# Designing a minibinder for an Aeromonas HTH domain protein

A phenylalanine sits among leucines and isoleucines on this Aeromonas helix-turn-helix (HTH) domain protein, in a hydrophobic patch bordered by lysines and arginines.

The target sequence: MLCSQTIKMGSKEVSLLKYLAKNSGYVISKTELLHHVWPEQNVHENTVLVTLSGIRKIFRKAGLDCRCIVTIAKFGYIFYPRRGGVQ

The starting 67-residue minibinder: MKEKVDEADKHAKKLVEKAKKKNPKLSKKEIEKITNYVNTFLLIIIASGATPEEFKKAQSKAEKLVQ

The binder's second helix lies across target L17, F59 and L64, its first meets target K18 and K22, and its third reaches target R83. All structures and outcomes here are computed, not measured. Each mutant is built on and compared with the working design, the best so far.

1. What happens with T40L/G49Y, when binder T40 rests on target M9 and the G49 backbone hydrogen-bonds to target R83? Predicted binding is sharply reduced. No reliable pose emerges, so contacts cannot explain why, though the loop may need glycine's flexibility.

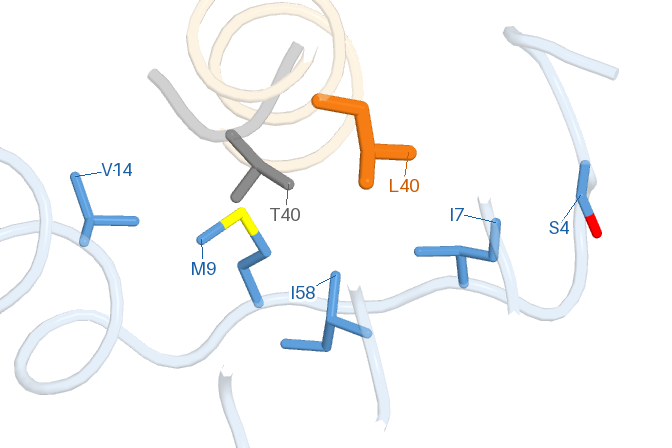
T40L near target I7, M9 and I58, with the old side chain gray, the new one orange and target residues blue. Each close-up shows one of several predicted models, with close polar atoms joined by dashes; some don't hold up in repeat predictions, and the text doesn't count them.

2. Binder V5 nestles against target K18, A21 and K22, while V66 grazes target L2, so how does V5Y/V66Y fare? It is predicted to be severely damaging. The binder has no dependable placement, perhaps because tyrosine overfills the space at position 5.

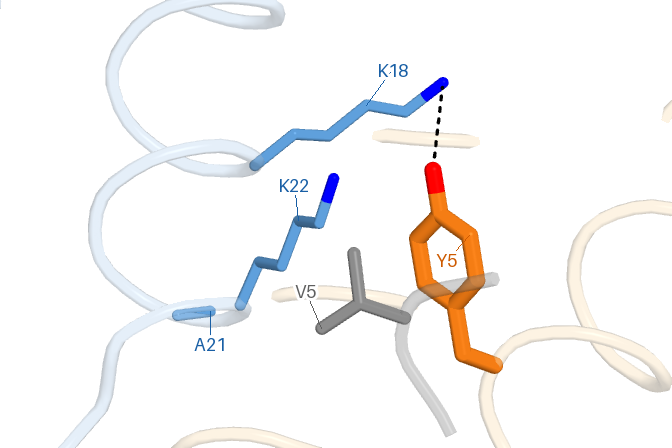
V5Y beside target K18, A21 and K22.

3. What about I44M/L65V, where I44 touches target I7, A62 and L64, and L65 brushes target M1 and L2? Predicted binding is essentially unchanged, and the starting design stays. M44 meets target I58, F59 and L64, and V65 rests on target L2, apparently an even exchange.

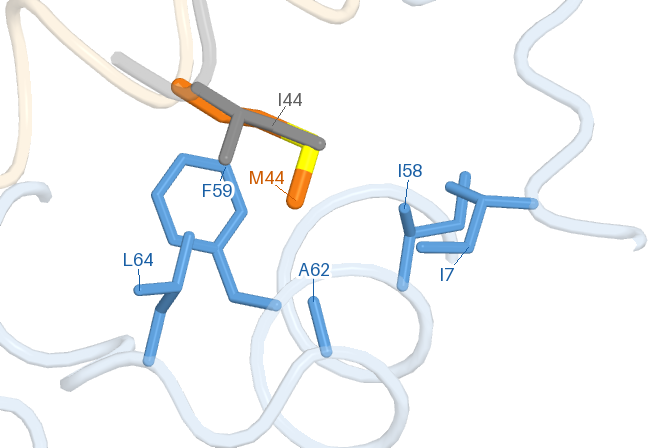
I44M among target I7, I58, F59, A62 and L64.

4. How does E32Y/T40F do, given E32's hydrogen bond to target S11 and T40's contact with target M9? The pair is computed to be unfavorable. F40 reaches target I7, M9 and I58, but binder positions 32 and 36 both lose their hydrogen bonds to S11, which may outweigh the added packing.

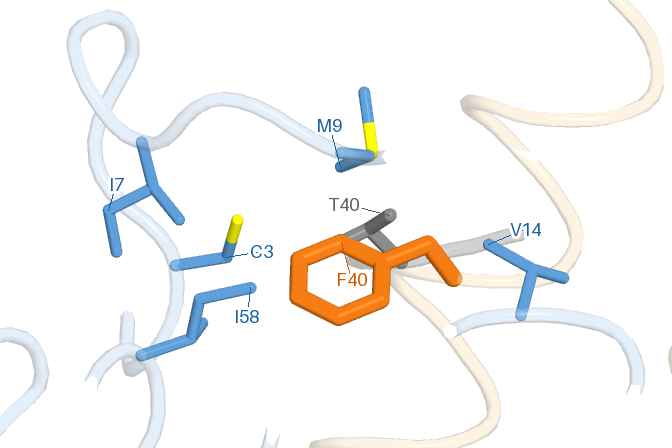
T40F near target I7, M9 and I58.

5. Y37 leans on target L2 and I44 on the hydrophobic patch, so what does Y37I/I44F do? It is predicted to be tolerated, without gain, and is not kept. F44 spreads across target M9, L17, I58, F59, A62 and L64, while I37 has no lasting contact. The effects may cancel, or both may be small.

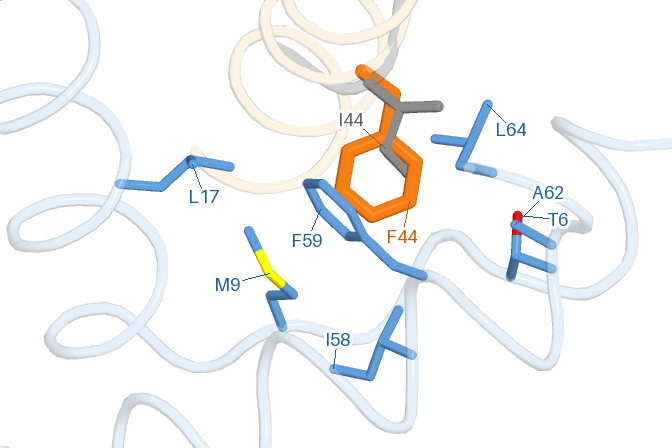
I44F among target M9, L17, I58, F59 and L64.

6. What follows from K33D/S48R, when K33 has no steady partner and S48 only skims target L64, R82 and R83? Predicted binding is improved, making this the working design. D33 forms a salt bridge with target K8, while R48 lies against target L64 and hydrogen-bonds to the backbone of target A62. Binder N36 and T40 also settle against K8. Either substitution could be responsible: aspartate complements lysine's charge, and arginine can reach a distant carbonyl.

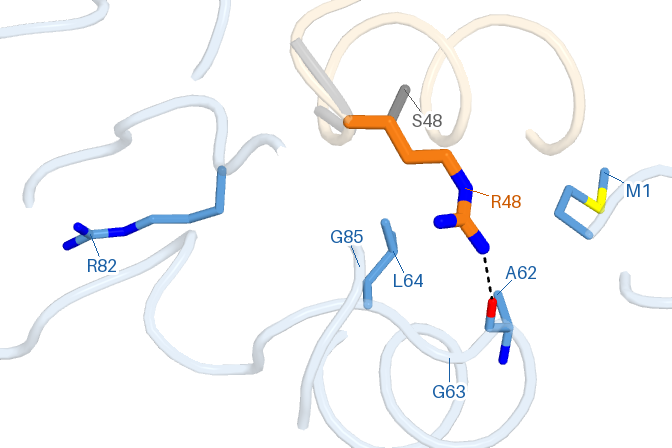
S48R near target A62, L64 and R82.

7. How does R48Q/K61E fare, replacing that arginine and a lysine with no stable target contact? It is predicted to be damaging. Q48 still touches target L64 but lacks the bond to A62, and E61 finds no partner. Glutamine may be too short to stand in for arginine.

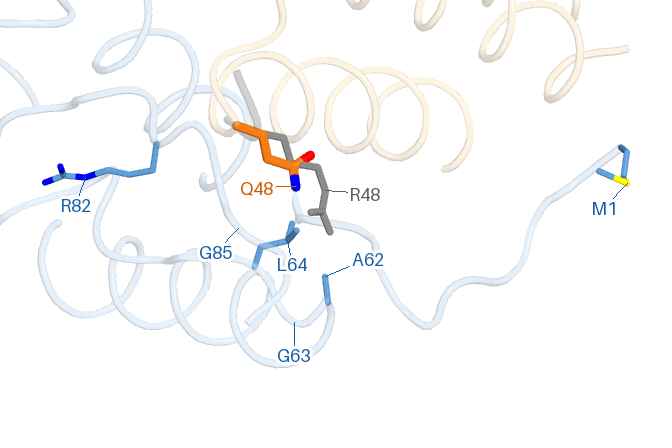
R48Q near target A62, G63 and L64.

8. Binder M1 touches target S24 and P81, and D33 pairs with target K8, so what comes of M1L/D33E? Predicted binding is reduced. L1 adds contact with target F79, but E33 loses the salt bridge, suggesting that the acid's length matters as well as its charge.

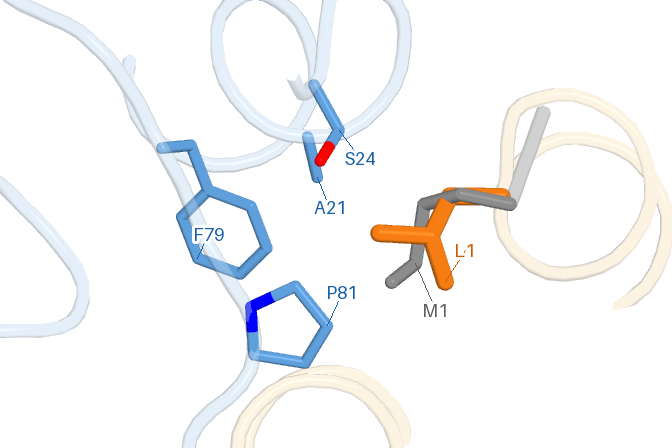
M1L beside target S24, F79 and P81.

9. What about N39M/I44L, with N39 against target V14 and I44 against target A62 and L64? This mutant is computed to be favorable and becomes the working design. M39 offers V14 a nonpolar partner, and L44 contacts target I58, F59 and L64. Methionine and phenylalanine at 44 reached those residues without a net gain, so the benefit may lie in leucine's shape or in M39.

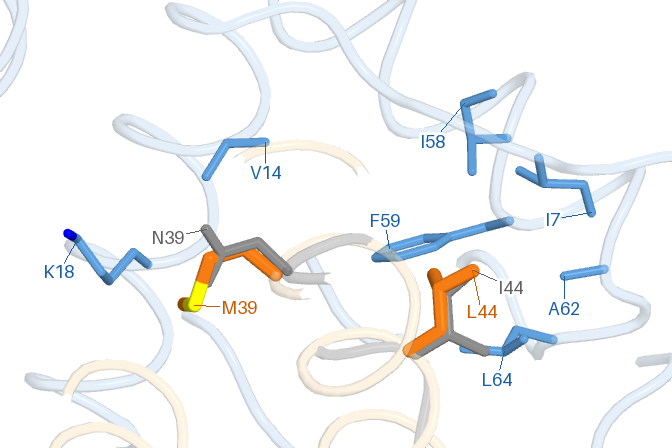
I44L and N39M with target V14, I58, F59 and L64.

10. What does M1S/Y37L do, when binder M1 contacts target S24 and P81, and Y37 now contacts target T6 and K8? It is predicted to be advantageous, and both substitutions carry forward. S1 only brushes target A21, and L37 retains K8. These sparser contacts do not explain the gain.

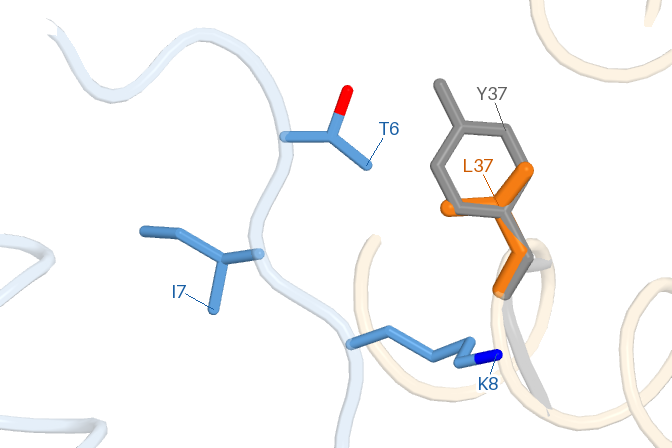
Y37L beside target T6, I7 and K8.

11. N36 hydrogen-bonds to target S11 and R48 to target A62, so how does N36Y/R48Y fare? Predicted binding is reduced. Y36 still lies against target K8, S11 and V14, and Y48 makes a backbone hydrogen bond with target R83. However, both original bonds disappear, along with binder E32's bond to S11, probably at greater cost.

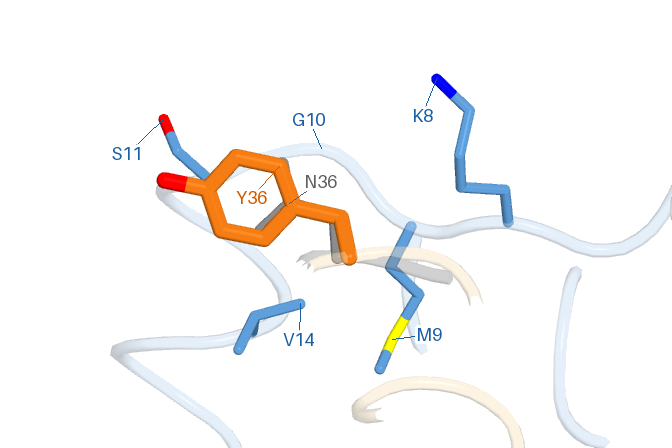
N36Y near target K8, S11 and V14.

12. What happens with M39S/R48M, where M39 covers target V14 and R48 engages target A62 and L64? The result is computed to be strongly unfavorable. Contacts with V14 and L64 persist, but serine offers little nonpolar surface and methionine's side chain cannot donate a hydrogen bond to A62. Both changes may contribute.

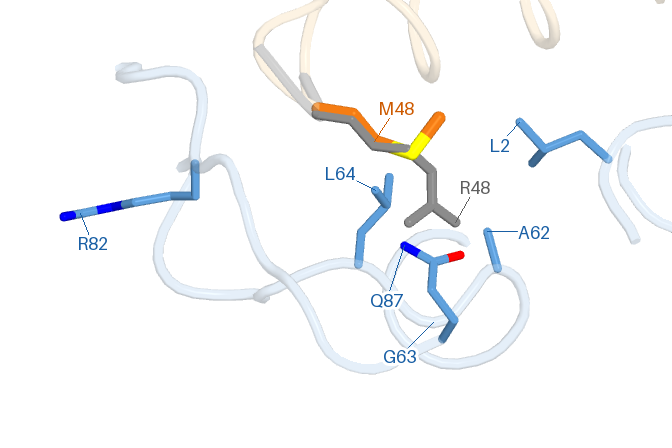
R48M near target A62, L64 and R82.

13. L37 rests on target K8 and M39 on target V14, so what comes of L37W/M39F? Predicted binding is greatly reduced. W37 merely skims target S4, Q5, I7 and K8, F39 touches target V14 and K18, and binder N36 parts from K8. The rings may be too bulky for the helix to seat closely.

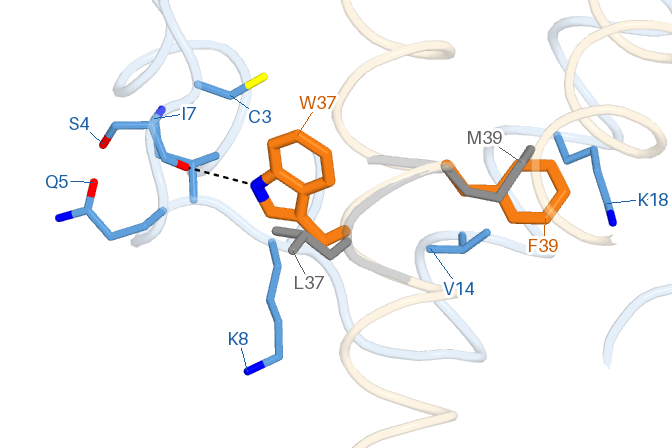
L37W and M39F with target I7, K8, V14 and K18.

14. How does L43Y/L44Y do, with L43 on target L17 and K18, and L44 on target I58, F59 and L64? It is predicted to be highly damaging. Y43 keeps its neighbors and Y44 hydrogen-bonds to the backbone of target D65, but the binder shifts, breaking its links from D6 to target K22 and from E32 to target S11. The patch seems unable to accommodate both polar rings in the original pose.

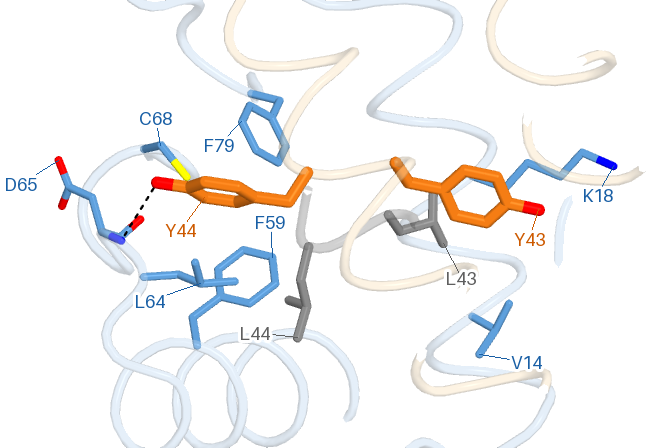
L43Y and L44Y with target K18, F59, L64 and D65.

15. What about R48E/E54Q, given R48's bond to target A62 and E54's salt bridge with target R83? The pair is computed to be unfavorable. E48 keeps only target L64, Q54 has no steady partner, and binder G49 loses its backbone bond to R83. Losing these polar links probably loosens this edge of the interface.

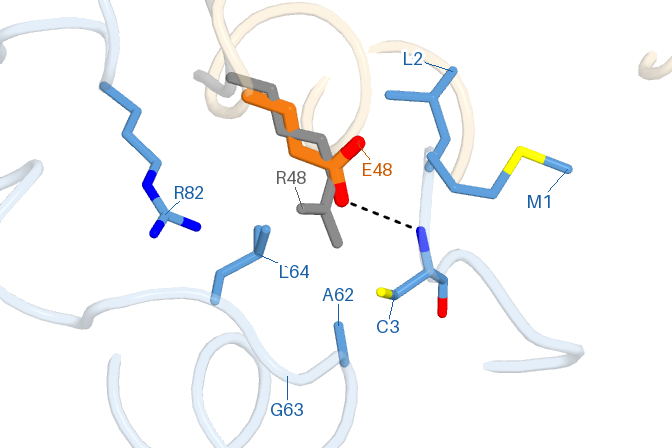
R48E near target A62, L64 and R82.

16. V5 sits against target K18, A21 and K22, and D9 pairs with K18, so what does V5W/D9Q do? Predicted binding is steeply reduced. With no trustworthy pose, the cause is uncertain, though crowding by tryptophan and removal of the charge are both plausible.

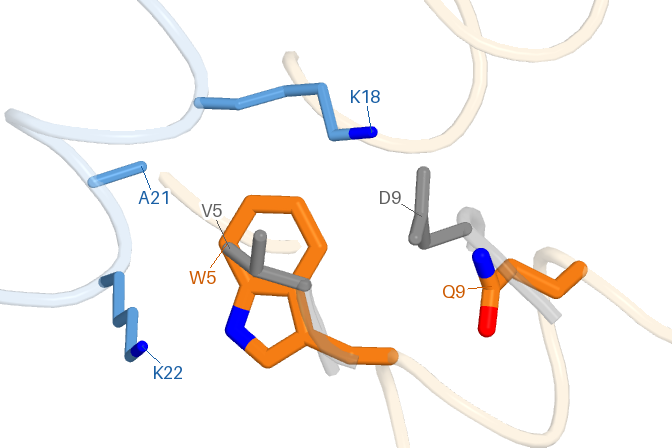
V5W and D9Q beside target K18, A21 and K22.

The best design is mutant 10, which carries M1S/K33D/Y37L/N39M/I44L/S48R. Its predicted binding is greatly improved over the start, and its interface is modelled with confidence.

Its sequence: SKEKVDEADKHAKKLVEKAKKKNPKLSKKEIEDITNLVMTFLLLIIARGATPEEFKKAQSKAEKLVQ

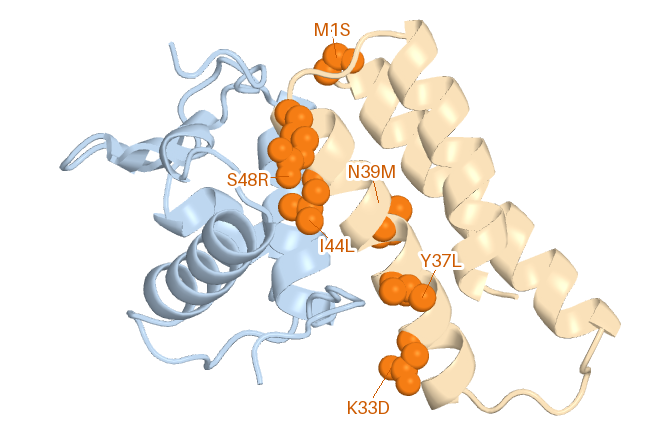
The final complex, with the target pale blue, the binder pale orange and side chains that differ from the start as orange spheres.

For this target, the predictions favor a second helix with medium-sized nonpolar side chains: M39 on target V14, L43 on target L17 and K18, and L44 on target I58, F59 and L64. Smaller residues complete that face, with T40 against target M9 and A47 against target F59 and F79.

Around this core, they favor acids facing the basic rim, with binder D6, D9, D33 and E54 pairing with target K22, K18, K8 and R83, respectively. They also favor hydrogen bonds from E32 and N36 to target S11, from R48 to the backbone of target A62, and from the G49 backbone to target R83.

Because substitutions come in pairs, individual effects remain inferences. Still, the predictions argue against replacing R48, lengthening D33, placing tyrosines at both 43 and 44, or putting aromatic rings at 5, 36, 39 or 40.